User: The target is a bacterial phBC6A51-type homeodomain protein: MFIREGLKNKKTKINICNYLRGGLYKKDAAIMAGISEKTFYRWVEEDDSFDSQVEASILEYKHSLIQTLNLNAEKNGMLALQILKIRWPKEWTQPQD
The starting antibody Fv is: VH: EVQLVESGGGLVQPKGSLKLSCAASGFIFGLKIMNWVRQAPGKGLEWVARILNDAGKSVTYYADSVKDRFTISRDDSQSMLYLQMNNLKTEDTAMYYCVRHGRAYWGQGTSVTVSS VL: DIQMTQSPASLSASVGETVTITCRASGNIDDRLAWFQQKQGKSPQLLVYNAKKLADGVPSRFSGSGSGTQYSLKINSLQPEDFGSYYCQHYDFDSWTFGGGTKLEIK

This is the structural model for those sequences.
Amino acid sequence: MFIREGLKNKKTKINICNYLRGGLYKKDAAIMAGISEKTFYRWVEEDDSFDSQVEASILEYKHSLIQTLNLNAEKNGMLALQILKIRWPKEWTQPQD
Amino acid sequence: EVQLVESGGGLVQPKGSLKLSCAASGFIFGLKIMNWVRQAPGKGLEWVARILNDAGKSVTYYADSVKDRFTISRDDSQSMLYLQMNNLKTEDTAMYYCVRHGRAYWGQGTSVTVSS
Amino acid sequence: DIQMTQSPASLSASVGETVTITCRASGNIDDRLAWFQQKQGKSPQLLVYNAKKLADGVPSRFSGSGSGTQYSLKINSLQPEDFGSYYCQHYDFDSWTFGGGTKLEIK
Repeated sequence: MFIREGLKNKKTKINICNYLRGGLYKKDAAIMAGISEKTFYRWVEEDDSFDSQVEASILEYKHSLIQTLNLNAEKNGMLALQILKIRWPKEWTQPQD
Repeated sequence: EVQLVESGGGLVQPKGSLKLSCAASGFIFGLKIMNWVRQAPGKGLEWVARILNDAGKSVTYYADSVKDRFTISRDDSQSMLYLQMNNLKTEDTAMYYCVRHGRAYWGQGTSVTVSS
Repeated sequence: DIQMTQSPASLSASVGETVTITCRASGNIDDRLAWFQQKQGKSPQLLVYNAKKLADGVPSRFSGSGSGTQYSLKINSLQPEDFGSYYCQHYDFDSWTFGGGTKLEIK
């Protein structure tokens, strides 16, 4: 049984997810929130709710970039597409490019 | 309806090579930590390797028994997990399972036999 | 590296009995432990994680206990479908380690 998660750990997990929604990679989000990469992946392994929130937070960032593409195709969409190509190249780069 | 289907097992001679595959469906593959676990005939479970994505690259870890001989890799666009096994030994004879992070989802396994 | 020692290696019991399987870790693992059931010819199935938390769909007759280096899986009122092999697993950020297994047989 996890005896208690502590209010500090709960707040840290929320902060990590906020950094992920802002586009930081997992490693950098953990560092910005004040924990090691090792601790981050321990929490992912032992806390299914946190694992799901990490996944959802990353997808929220991706979704915000796709929305930018849809709404601003001529001006702002090119930058969002470039970020998508860098972050998810297999999904957003055509083989014959 | 998460599915993991392993393939590529078979009979191979010592010092030979074999590449295992695991086809995944029913979840967003690139966001999940993936593992290989093996089970020798009549024996227990042994973790082999793990792979995850971080900072735009794959991060891998291996059991000491397979380090430098096995390579775990993934193709997220095709939802495929791989295990390249080189310099095989009779001790590598086992059923090999593809396992998703969270430990609740296991494939049915693919059998590898290393024998003269 | 953490070593996991699981006991007993085999156990015979009758339907309706209560059994306990134990795992000892070579150092403190802070409840990062799971229990699996494997029926002959099948893939392992998760029963318990974080030492005490029951996985979805697992009957309440299964329970995990322990802390530090000593952990147990208890099966109350054995059913015919509970016979098979059981494994404990320590997990950490970079690796998994399984116990040696316990074969639970019908008496």
Where is the site?

Advisor: It covers the target's Tyr25 to Lys27 and a mostly helical, charge-rich stretch from Glu37 to Leu59. Antibody residues are marked HC or LC and numbered sequentially along each chain; unmarked residues are the target's. All structures and outcomes are model predictions, so experiments might disagree.

User: Is a candidate with phenylalanine in place of HC Leu31 and aspartate in place of LC Asn50 a downgrade from the start?

Advisor: Yes, a predicted downgrade. Neither design docks convincingly, so contacts cannot explain it.

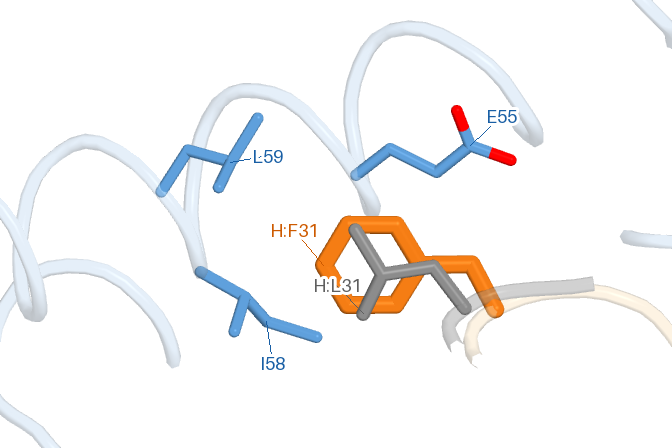
Phenylalanine in place of HC Leu31 near Glu55, Ile58 and Leu59, with old side chain gray, new orange and target residues blue. Each close-up shows one of several predicted models, with close polar atoms joined by dashes; the text counts only contacts that most of the models share.

User: With glutamate in place of LC Asp31 and glycine in place of LC Arg32, is binding tighter?

Advisor: No, predicted binding is weaker. The placement of these CDR-L1 residues remains uncertain.

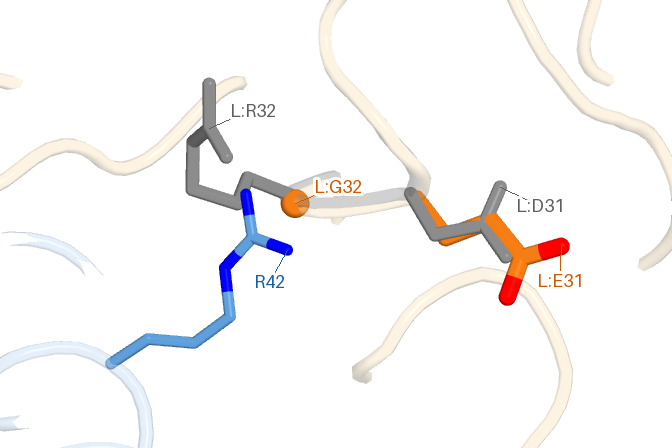
LC Glu31 and Gly32 near Arg42, old binder superimposed.

User: Should affinity rise with aspartate in place of both HC Asn53 and Gly56, asparagine in place of LC Arg32 and glycine in place of LC Asn50?

Advisor: No, a decrease is expected, again without a reliable interface to interpret. The start remains the incumbent.

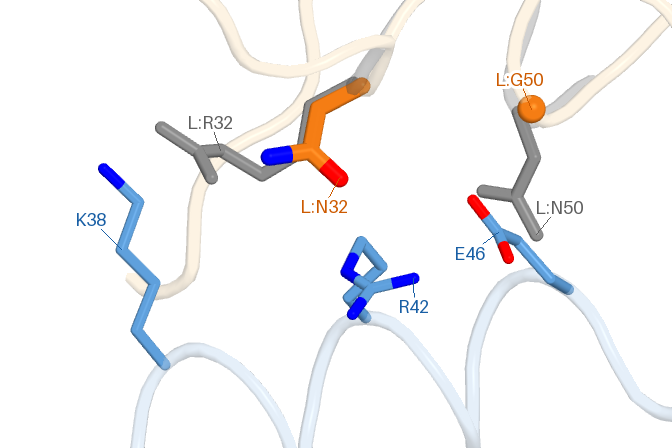
LC Asn32 and Gly50 near Lys38, Arg42 and Glu46, old binder superimposed.

User: Is strength sacrificed with glycine in place of HC Ala55, serine in place of HC His101, tyrosine in place of LC Arg32 and arginine in place of LC Tyr49?

Advisor: No, predicted strength improves, and this becomes the incumbent. A defined interface appears. LC Tyr32 rests against Arg42 and Glu46, while LC Arg49, a framework residue, forms a salt bridge with Asp48 and hydrogen-bonds to Glu45's backbone. The HC mutations only graze the target. Positive charge plausibly suits Asp48's surroundings better than Arg42's, though no mutation is isolated.

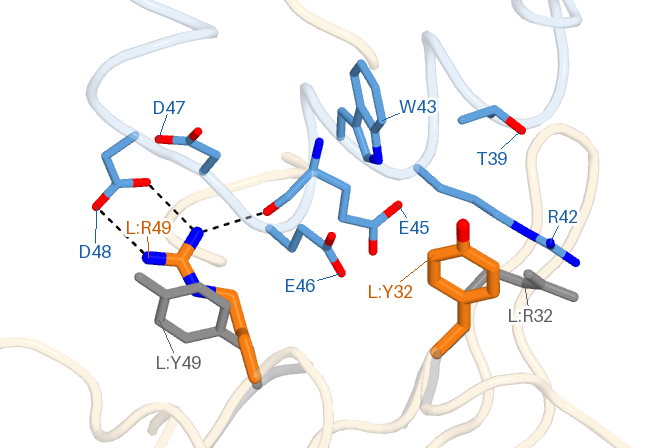
LC Tyr32 and Arg49 near Arg42, Glu45, Glu46 and Asp48, old binder superimposed.

User: Does leucine in place of LC Phe93 improve complementarity?

Advisor: Yes, modelled binding improves greatly, and the mutation stays. In CDR-L3, phenylalanine contacted only Lys38; leucine nestles against Glu37, Lys38 and Tyr41. LC Asp94 also gains a salt bridge to Lys38, and HC Asp54 meets Tyr25. The smaller side chain probably lets the loops seat better.

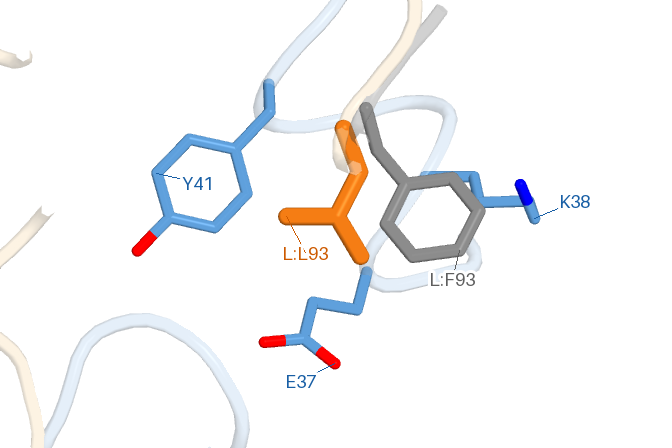
Leucine in place of LC Phe93 beside Glu37, Lys38 and Tyr41.

User: Is serine in place of HC Ile33, with leucine in place of LC Ala55, a downgrade?

Advisor: No, a predicted upgrade, and both carry forward. Serine gives up most of isoleucine's contact with Tyr41, and LC position 55 makes no lasting contact either way. The backbone of HC Gly102 gains a hydrogen bond to Glu45, but HC Arg50 and Arg103 lose salt bridges to Glu45 and Asp48, so contacts hardly explain the gain.

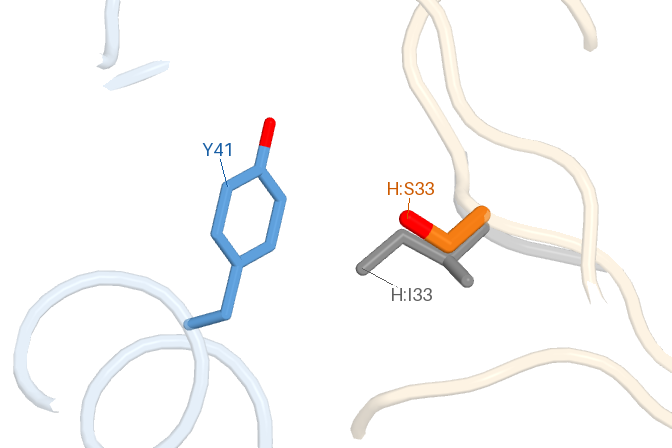
Serine in place of HC Ile33 beside Tyr41.

User: Does glutamine in place of LC Asn50 tighten binding?

Advisor: No, computed binding is essentially unchanged, so asparagine stays. Both amides lie against Glu46.

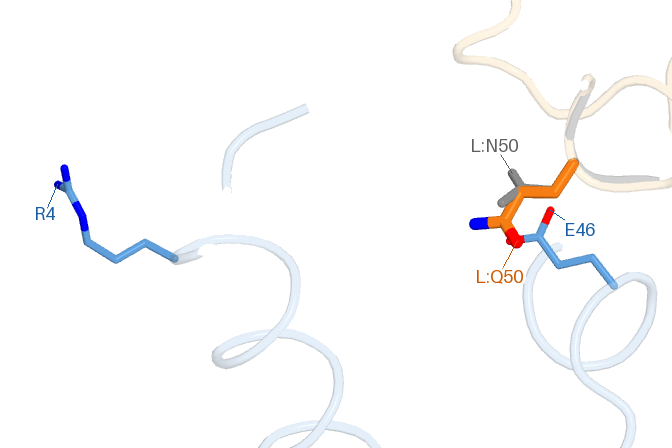
Glutamine in place of LC Asn50 near Arg4 and Glu46.

User: Should affinity increase with valine in place of HC Lys32, tyrosine in place of LC Asp31, isoleucine in place of LC Tyr32 and lysine in place of LC Tyr91?

Advisor: No, a large decrease is expected. The docking becomes uncertain. HC Lys32 had bridged Asp51 and Glu55, and both replaced tyrosines had lain against Arg42 and Glu46. Any of these losses could matter.

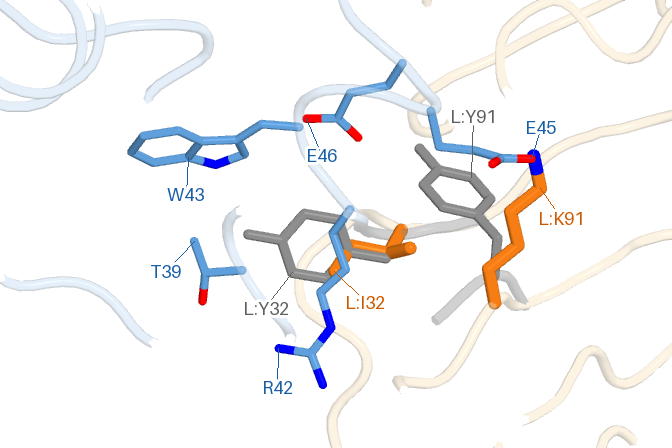
LC Lys91 and Ile32 near Arg42, Glu45 and Glu46, superimposed on the earlier pose.

User: Does tyrosine in place of HC Leu52, with asparagine in place of LC Tyr91, sacrifice strength?

Advisor: Yes, predicted strength falls. HC Tyr52 keeps the Tyr41 contact and adds a hydrogen bond to Glu37. LC Asn91 hydrogen-bonds to Arg42 and Glu45, but loses the ring's packing across Arg42, Glu45 and Glu46, and its bond to Glu46. The new bonds apparently do not compensate.

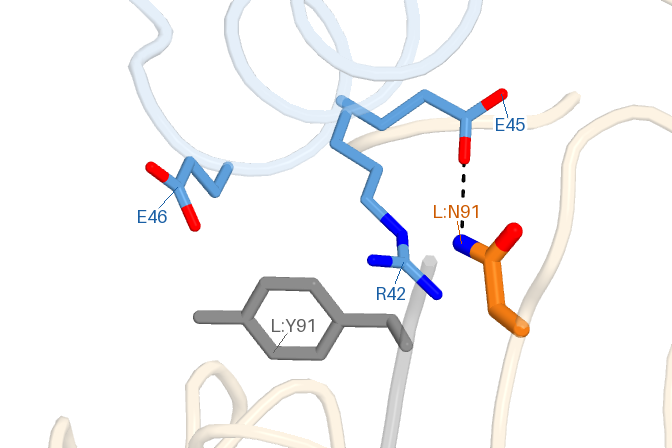
Asparagine in place of LC Tyr91 beside Arg42, Glu45 and Glu46.

User: Does complementarity improve with asparagine in place of HC Asp54 and histidine in place of LC Tyr91?

Advisor: No, modelled binding worsens sharply. Asparagine removes a negative charge near Glu37, but loses contact with Tyr25 and Lys26, keeping only the hydrogen bond to Lys27's backbone. Histidine preserves tyrosine's packing without its bond to Glu46. Either mutation could be responsible.

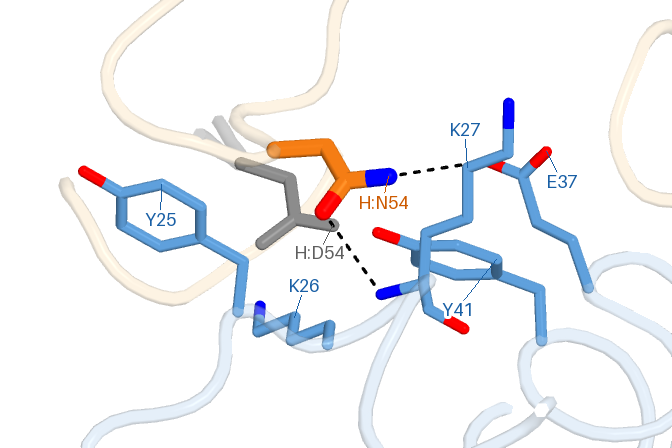
Asparagine in place of HC Asp54 near Tyr25, Lys26, Lys27 and Glu37.

User: Is it a downgrade to put arginine in place of HC Lys32, glutamate in place of HC Asp54, asparagine in place of HC Gly56 and arginine in place of LC Leu93?

Advisor: Yes, a large predicted downgrade, with no dependable docking left. The first two mutations keep their charges but lengthen side chains that held Asp51 and Glu55, and Tyr25 to Lys27, respectively. LC Arg93 might also repel Lys38. The cause is unresolved.

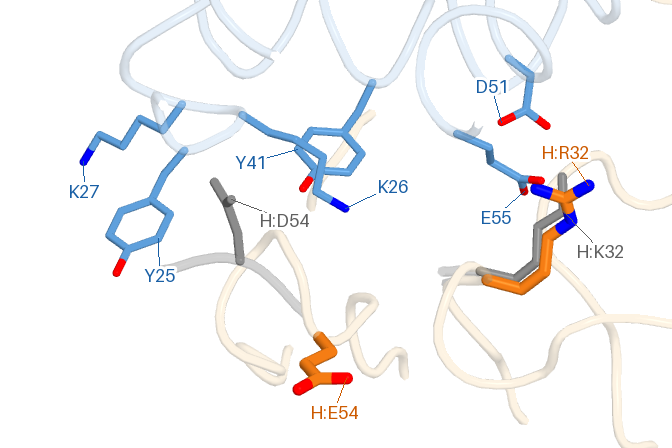
HC Arg32 and Glu54 near Lys26, Lys27, Asp51 and Glu55, superimposed on the earlier pose.

User: Does serine in place of HC Gly30 give tighter binding?

Advisor: No, predicted binding is about the same, and glycine stays. Neither residue consistently reaches the target.

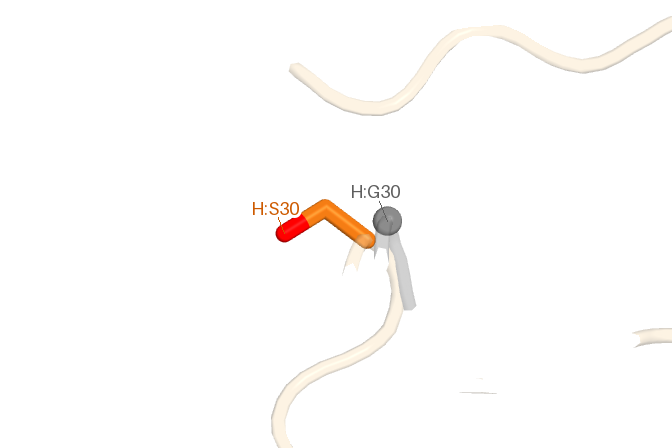
Serine in place of HC Gly30, with no target residue close enough to draw.

User: Should affinity increase with tyrosine in place of both LC Arg49 and Trp96?

Advisor: No, a decrease is expected. LC Tyr96 keeps tryptophan's packing and hydrogen bond with Glu45. LC Tyr49 still meets Glu46 but loses the Asp48 salt bridge and the bond to Glu45's backbone, making it the likelier cause, although LC Asp94 also releases Lys38.

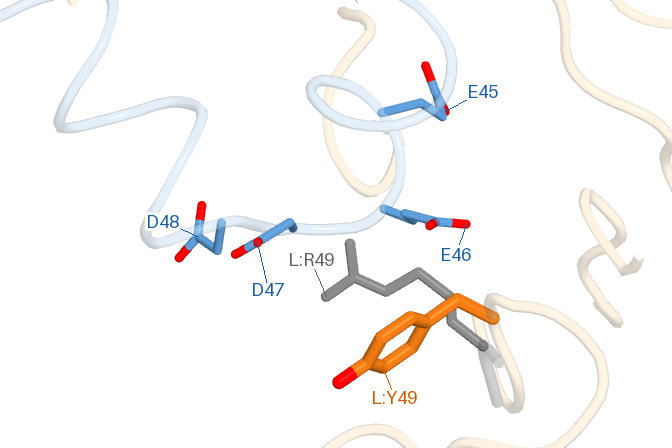
Tyrosine in place of LC Arg49 near Glu45, Glu46 and Asp48.

User: Is strength sacrificed with proline in place of HC Ser33, asparagine in place of HC Leu52, alanine in place of LC Asp31 and isoleucine in place of LC Leu93?

Advisor: Yes, computed strength drops steeply. Local contacts change little: isoleucine keeps leucine's partners, and asparagine adds a hydrogen bond to Tyr41. Elsewhere, HC Asn53, Asp54 and Gly102 lose contacts with Lys26, Tyr25 and Glu45, suggesting that the HC loops shift.

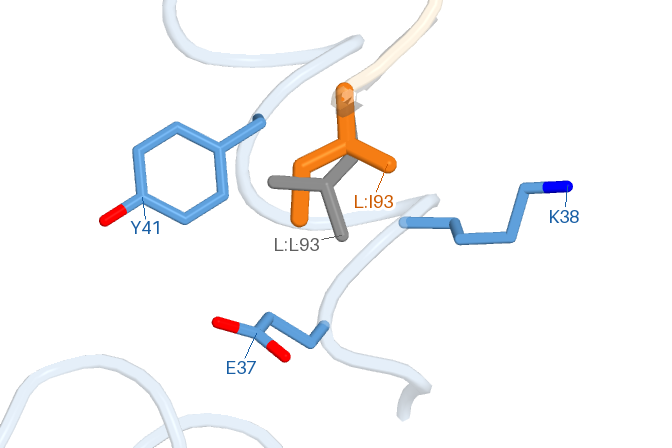
Isoleucine in place of LC Leu93 beside Glu37, Lys38 and Tyr41.

User: Does complementarity improve with isoleucine in place of HC Leu31, serine in place of HC Gly55, leucine in place of HC Gly102 and arginine in place of LC Tyr32?

Advisor: No, predicted binding is much worse. HC Ile31 trades Leu59 for Ile58, and HC Ser55 and Leu102 add packing, but position 102's backbone bond to Glu45 disappears. LC Arg32 puts positive charge beside Arg42, and LC Tyr91 loses its packing against Arg42 and Glu45. Repulsion plausibly contributes.

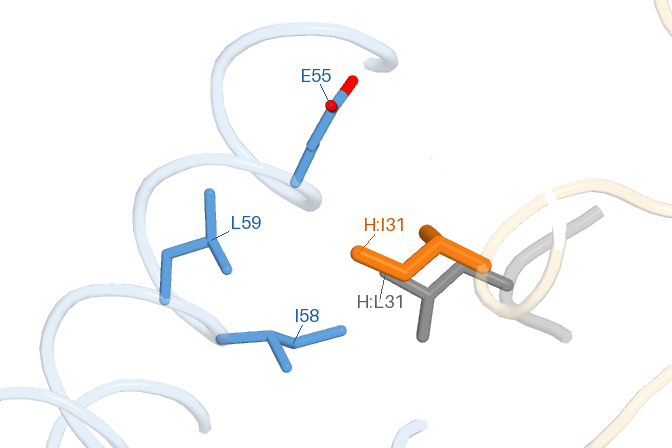
Isoleucine in place of HC Leu31 near Glu55, Ile58 and Leu59.

User: Which design is best overall?

Advisor: The incumbent, carrying HC Ser33, Gly55 and Ser101 with LC Tyr32, Arg49, Leu55 and Leu93. It has a confidently modelled interface and is predicted to bind far better than the start: VH: EVQLVESGGGLVQPKGSLKLSCAASGFIFGLKSMNWVRQAPGKGLEWVARILNDGGKSVTYYADSVKDRFTISRDDSQSMLYLQMNNLKTEDTAMYYCVRSGRAYWGQGTSVTVSS VL: DIQMTQSPASLSASVGETVTITCRASGNIDDYLAWFQQKQGKSPQLLVRNAKKLLDGVPSRFSGSGSGTQYSLKINSLQPEDFGSYYCQHYDLDSWTFGGGTKLEIK

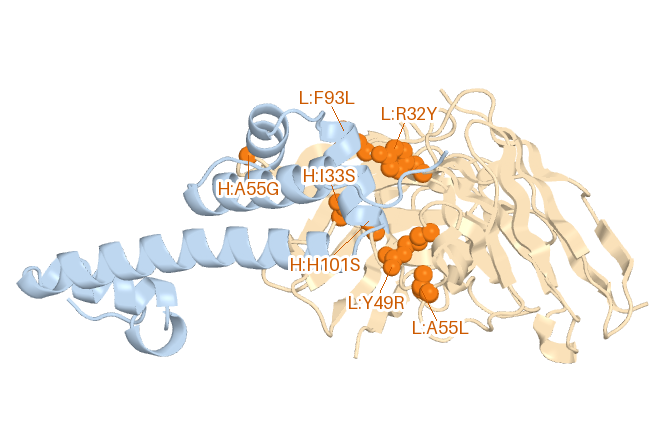
The final complex, target pale blue and binder pale orange, with mutated side chains as orange spheres.

User: What does this target want from a binder?

Advisor: The predictions favor tyrosines at LC 32 and 91 across Arg42 and Glu46, with LC Trp96 and the HC Gly102 backbone hydrogen-bonding to Glu45. Charges pair up: LC Arg49 with Asp48, HC Lys32 with Asp51 and Glu55, and LC Asp92 and Asp94 with Lys38, the former also reaching Arg42. HC Asn53 and Asp54 hold the Lys26 region, while HC Leu31 and Leu52 cover Leu59 and Tyr41.

The clearest single preference is leucine over phenylalanine at LC 93. The predictions also argue against positive charge beside Arg42, replacing LC Tyr91 and disturbing HC Asp54, though those warnings rest on combined mutations.